# Reshaping a nanobody against a Thermotogaceae regulatory protein

The starting design is a nanobody that meets its target, a regulatory protein from Thermotogaceae, mostly through CDR2.

Target sequence, possibly a single domain: MFIQITRGVFVNKDRVKAVIPLNSVMAKQMREAANFSNKTLNLTYGAQARTVVITDSGHVFLLGEKVNKVRQKLLKKKEQDQQSH

Starting nanobody: QVQLQESGGGLVQPGGSLRLSCAASGFTFSDAAMSWVRQAPGEGREWVSDIYWGVGIKFYADSVKGRFTIARDNVKNTLYLLMDSLKSDDTAVYYCARLRNPNVPPGTGGIAHWGQGTQVTVSS

The predicted pose of the binder on its target:
């Protein structure tokens, strides 16, 4: 199920393992591993990075939005961006 | 070695739907960032949509948002563009493309490989 997590960006929420603050120990470890394997994408568009999204394939991406806002978008089961049943 | 072959184009009435496919070979599809780009007669090439990696992070041009859906099948190494609510302005040759760098945002890197294109015509 794809949801809009920031302007113009859609992600399959079922592939998201974690949404964590940039300056956590886990985020640093996961970002370093992902950078080494060329599995990163910076989607902050010039803003200060605040949130790291970790996927089940080891790919990670960075967002400028606050962690709580990103978690709210990814934890909603029925966002109105695709379907409402 | 790298091959991108589009199919599924054709003639459709306004309001109609089409599904484009792009069969990919010669590279690791699940690691790639893939793109649809279109070119109307007498116009430059216009970006339509990107999808990044096997997990499938999606991006759309404003002109197609809500009407087009990009998708991928990593088992079949196939990229799709599902087009609904077609308008005459959507008439173009649609190209499948592989981005050179799958680790930069859309529009900041170049294209590594282009497909041959498939014609979509939305009749008046």

Numbering is sequential along each chain and follows no antibody scheme. Every structure, gain and loss described here is a computed estimate, not a measurement.

In CDR2, Y52 rests on target L41, and W53 lies against target K39, T40, L41 and H59. V55 meets target R15, I57 meets target F61, and F59 covers target V9 and L43. K58 touches target F2 and shares a backbone hydrogen bond with target F10, which framework residue Y60 also contacts. From CDR3, N103 hydrogen-bonds to the target backbone at N38 and T40. This design is the first running best.

## V55W+F59Q+P105I

The prediction for V55W+F59Q+P105I is a steep decline from the running best. The candidate cannot be placed reliably, so its contacts are unknown. Polar glutamine may be a poor cover for target V9 and L43, and tryptophan may crowd target R15. Binder P105 only grazes the target beforehand.

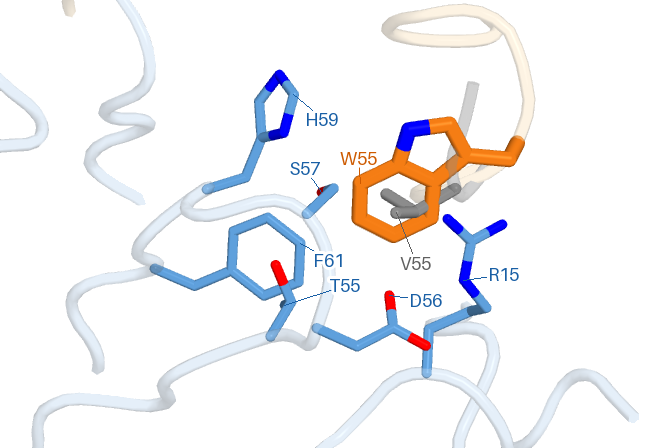
V55W near target R15, H59 and F61, with the old side chain gray, the new one orange and target residues blue. The close-ups each come from a single predicted structure, whose polar contacts are dashed; a bond that most other predictions lack is treated as absent in the text.

## W53L+G107F

W53L+G107F is predicted to weaken binding greatly. No dependable pose emerges. Leucine lacks the broad ring that tryptophan lays against target L41 and H59, while replacing binder G107, which has no lasting target contact, could restrict how CDR3 bends.

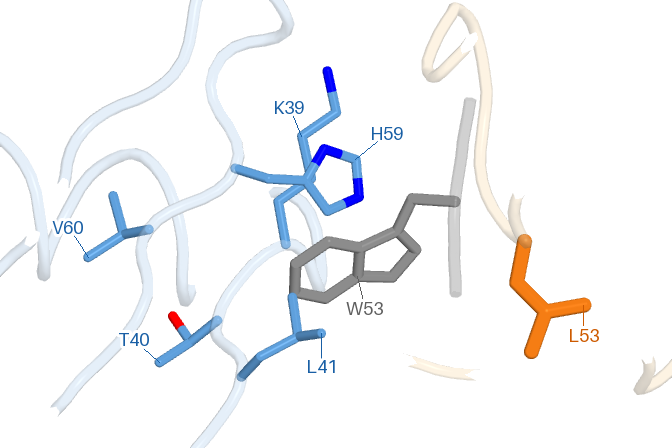
W53L beside target K39, T40, L41 and H59.

## W53Y+F59V

Think of W53Y+F59V as a predicted downgrade to binding. The candidate's placement is uncertain, but both substitutions shrink aromatic side chains, plausibly leaving target L41, V9 and L43 less well covered.

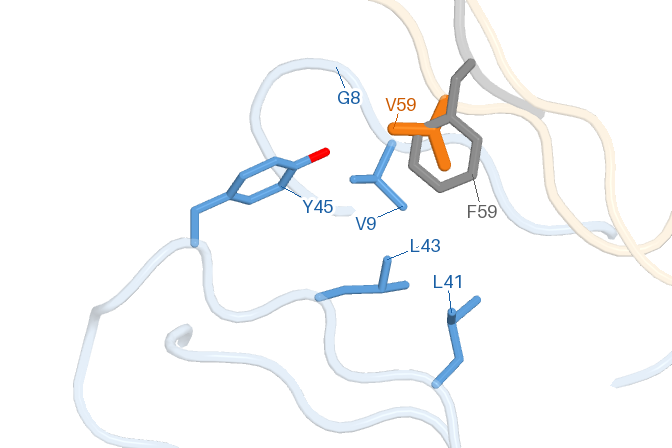
F59V beside target V9, L41 and L43.

## G56F+V104I

Modelled binding after G56F+V104I is worse than that of the running best. Originally, G56 just brushes target F2 and F10, and V104 brushes target L41. Without a trustworthy new pose, these light contacts do not explain the loss.

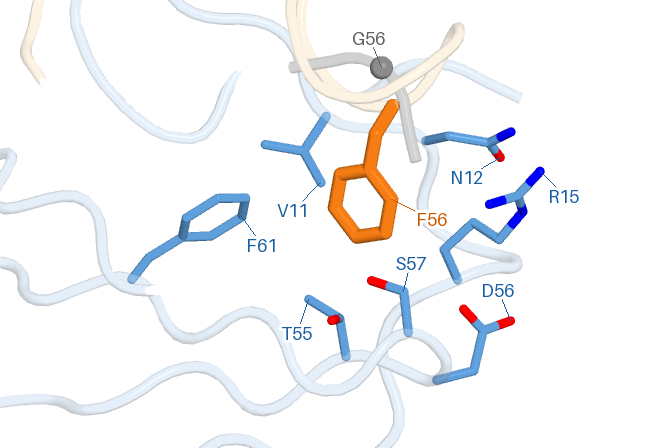
G56F near target N12, R15, T55 and F61.

## V55D+G56L+K58M

V55D+G56L+K58M is predicted to make a tighter binder, and it becomes the running best. Where valine only rests against target R15, the negatively charged D55 forms a salt bridge with it and hydrogen-bonds to target N12.

L56 settles among target R15, T55, H59 and F61, supplying nonpolar surface that glycine lacks, and its backbone bonds to that of target N12. M58 keeps lysine's contacts. Binder W53 also gains contact with target F61 and a backbone hydrogen bond to target R15. The new contacts suggest a better-seated CDR2, though no single substitution can take the credit.

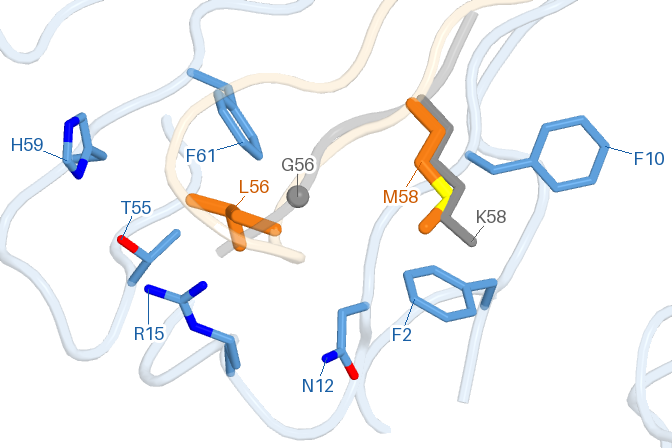
G56L and K58M among target F2, F10, N12, R15, T55, H59 and F61.

## L56G+M58L

For L56G+M58L, computed affinity falls far below the running best. L58 keeps methionine's contacts. G56 retains the backbone bond to target N12 but gives up all of leucine's packing. Nearby, W53 loses its hydrogen bonds to target R15 and H59, and D55 loses one to target N12. This suggests that L56 also steadies its neighbors.

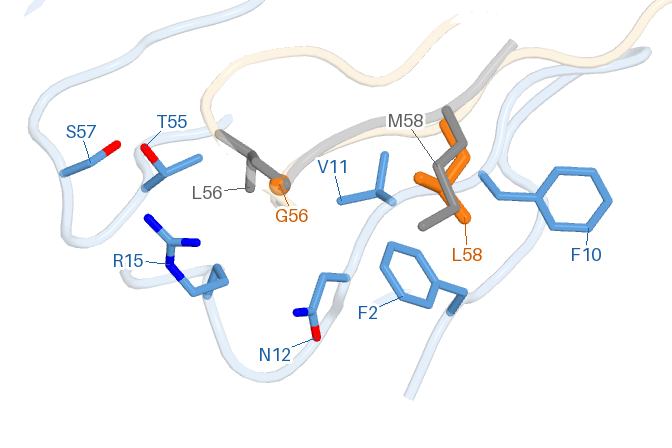
L56G and M58L with target F2, F10, N12, R15 and T55.

## W53R+I57T

W53R+I57T sharply weakens predicted binding, leaving no credible pose. In the running best, W53 and I57 together cover target V9, V11, L41 and F61. A charged arginine and a small polar threonine probably suit that oily surface badly.

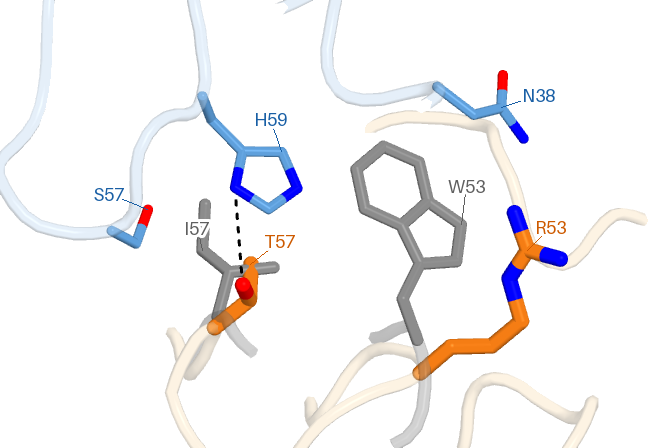
W53R and I57T with target N38, S57 and H59, the old binder overlaid on the new pose.

## W53L+L56G+M58L

Think of W53L+L56G+M58L as a major downgrade in modelled binding. How this candidate sits is unresolved. W53 and L56 both lean on target H59 and F61 in the running best, so trimming them together may hollow out the interface.

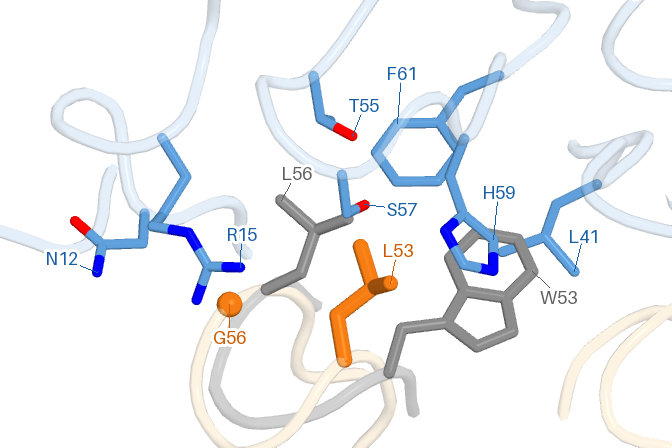
W53L and L56G near target R15, L41, H59 and F61.

## Y52V+M58Y

Predicted binding after Y52V+M58Y is far worse than that of the running best. The shorter V52 loses its hold on target L41, while Y58 preserves the contacts with target F2 and F10. Both W53 and L56 come off target F61, and W53 loses its hydrogen bond to target H59. A new bond from binder N103 to target N38 apparently cannot compensate.

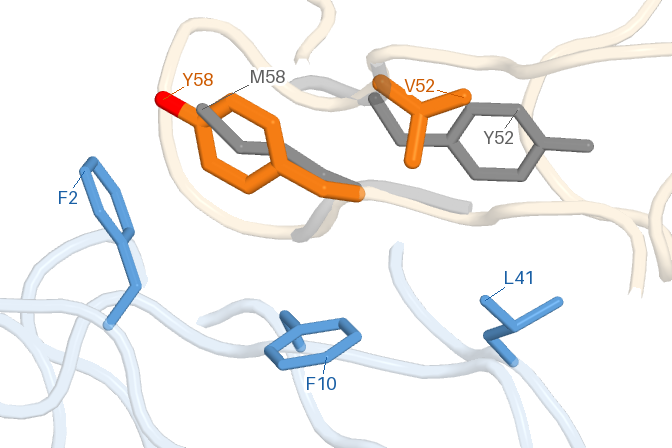
M58Y and Y52V with target F2, F10 and L41.

## F59V+P105Y

F59V+P105Y is expected to make a looser binder than the running best. Unlike the lightly touching proline, Y105 lies against target N42 and Y45 and hydrogen-bonds to the backbone of target G46. But V59 reaches only target V9, surrendering target L41 and L43. Binder I57 also loses target V9, and N103 loses target N38. These losses seem to outweigh the new CDR3 contacts.

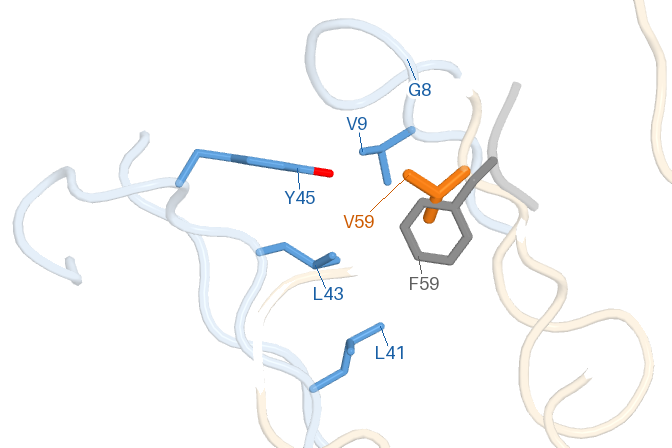
F59V alongside target V9, L41, L43 and Y45.

## L56G+N103T

The estimate for L56G+N103T is a large drop from the running best, with no reliable placement. Removing leucine again takes away the side chain nestled by target H59 and F61, and threonine may not reproduce asparagine's hydrogen bond to the backbone of target N38.

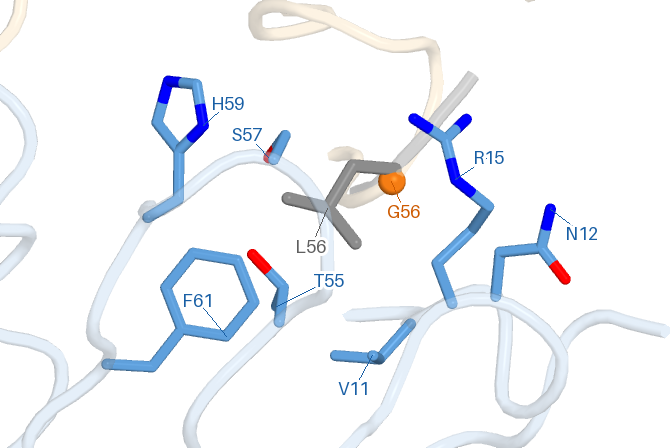
L56G among target N12, R15, T55, H59 and F61.

## G54R+M58I

G54R+M58I strengthens predicted binding, and both substitutions join the running best. R54, like glycine, only skims target R15, and I58 keeps methionine's contacts with target F2 and F10. Binder V104 gains contact with target L41, while W53 loses target F61 and N103 loses target N38.

These contacts do not clearly explain the gain. One possibility is that beta-branched isoleucine favors the extended backbone that pairs with the target strand.

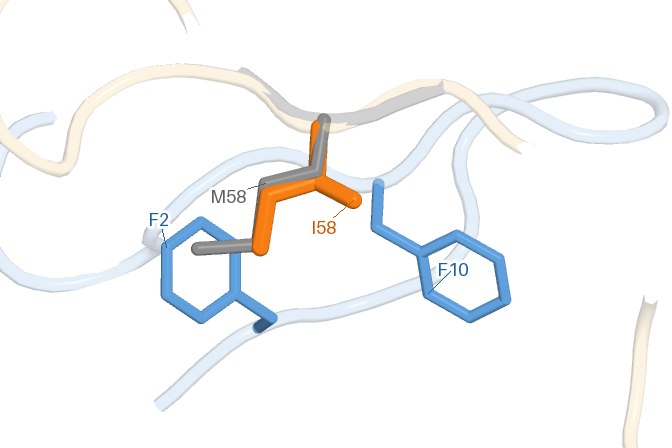
M58I beside target F2 and F10.

## L56F+V104F

Think of L56F+V104F as a severe predicted downgrade. No convincing pose is found. L56 already occupies the space by target H59 and F61, and V104 now rests on target L41 and L43, so rigid rings may be too bulky at either site.

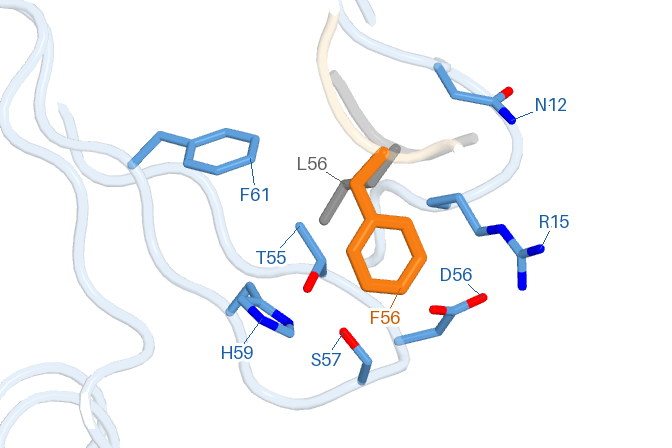
L56F near target R15, T55, H59 and F61.

## D55N+L56G+I58L

Computed binding after D55N+L56G+I58L is much worse than that of the running best. The new contacts are uncertain. The candidate removes the charge facing target R15, the side chain at binder position 56 and the beta branch at 58, so their effects cannot be separated.

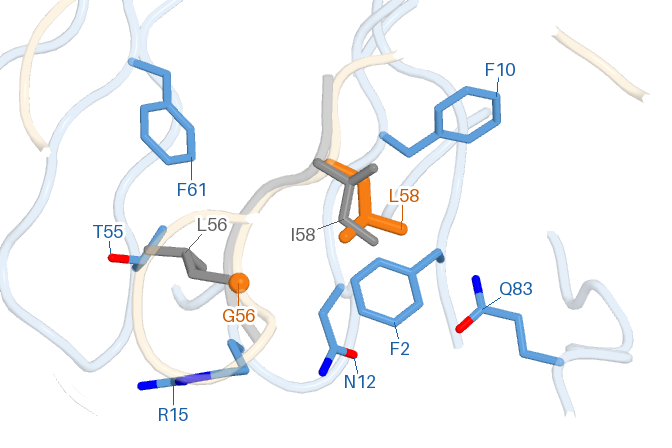
L56G and I58L with target F2, F10, N12, R15 and F61.

## L56N+I58F

L56N+I58F is predicted to make a far looser binder than the running best, with no well-defined pose. Asparagine is near leucine in size, but burying its polar amide against target F61 could be costly. Phenylalanine may also fit awkwardly beside target F2.

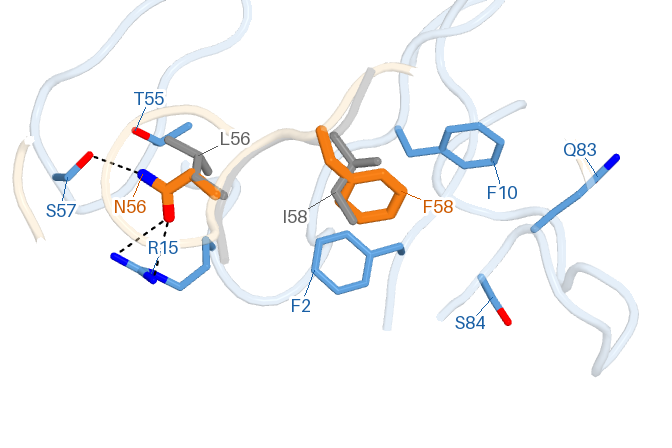
L56N and I58F with target F2, F10, R15 and T55.

## R54G+D55N

For R54G+D55N, predicted affinity improves, and the candidate becomes the running best. Restoring G54 sacrifices only a glancing touch on target R15. N55 keeps the backbone hydrogen bond to target N12, drops aspartate's other bond to it, and trades the salt bridge with target R15 for a hydrogen bond.

A close approach between the positive charges of binder K65 and target R7 also disappears. That relief may help, but the contacts do not establish which substitution is responsible.

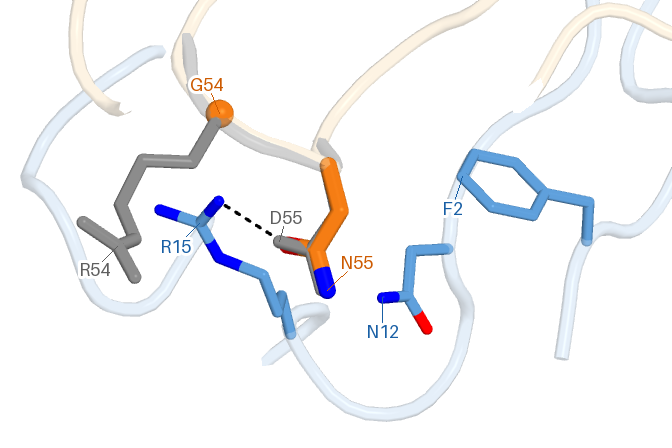
D55N and R54G near target F2, N12 and R15.

## I57R+I58T

I57R+I58T greatly weakens modelled binding, so the running best stands. The candidate cannot be positioned with confidence. I57 normally covers target V9, V11 and F61, and I58 meets target F2, all nonpolar partners that probably offer little to arginine or threonine.

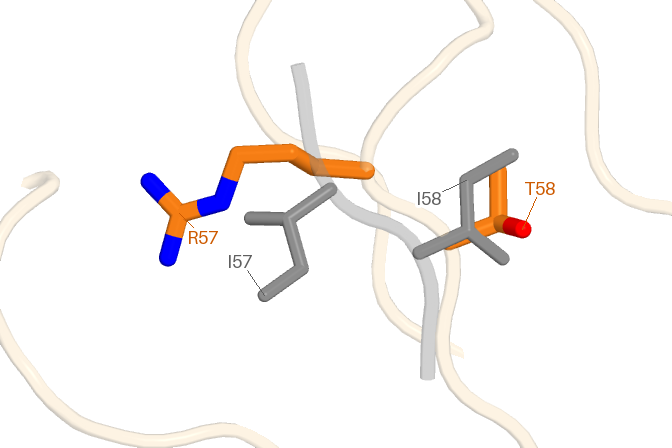
I57R and I58T, with the old binder overlaid on the new pose and no target residues drawn.

## The overall best: V55N+G56L+K58I

The best design differs from the start by V55N+G56L+K58I. It is predicted to bind far better, and its interface is modelled with confidence.

Final nanobody: QVQLQESGGGLVQPGGSLRLSCAASGFTFSDAAMSWVRQAPGEGREWVSDIYWGNLIIFYADSVKGRFTIARDNVKNTLYLLMDSLKSDDTAVYYCARLRNPNVPPGTGGIAHWGQGTQVTVSS

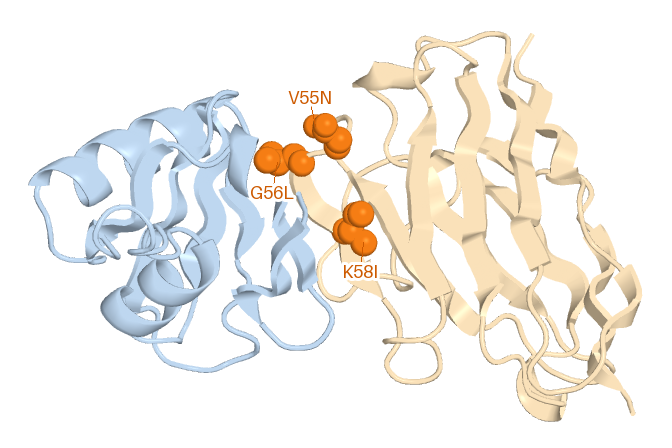
The whole final complex, with the target pale blue, the binder pale orange and side chains that differ from the start as orange spheres.

## What this target wants from a binder

The predictions favor a CDR2 that hydrogen-bonds along a target strand while covering the neighboring nonpolar surface. The backbones of binder L56, I58 and framework Y60 pair with target N12, F10 and G8, respectively.

Among binder side chains, they favor tryptophan at 53, which both packs and hydrogen-bonds, and leucine at 56, beside target H59 and F61. Isoleucine suits 57, over target V9 and V11, and 58, against target F2. Phenylalanine at 59 spans target V9, L41 and L43, with V104 adding nonpolar contact from CDR3. Position 55 appears to want a hydrogen-bond partner for target R15, and it need not be charged.

The predictions disfavor candidates that shrink binder Y52, W53 or F59, place glycine, asparagine or phenylalanine at 56, or make 57 polar. Because every candidate combines substitutions, these preferences for individual positions remain inferences.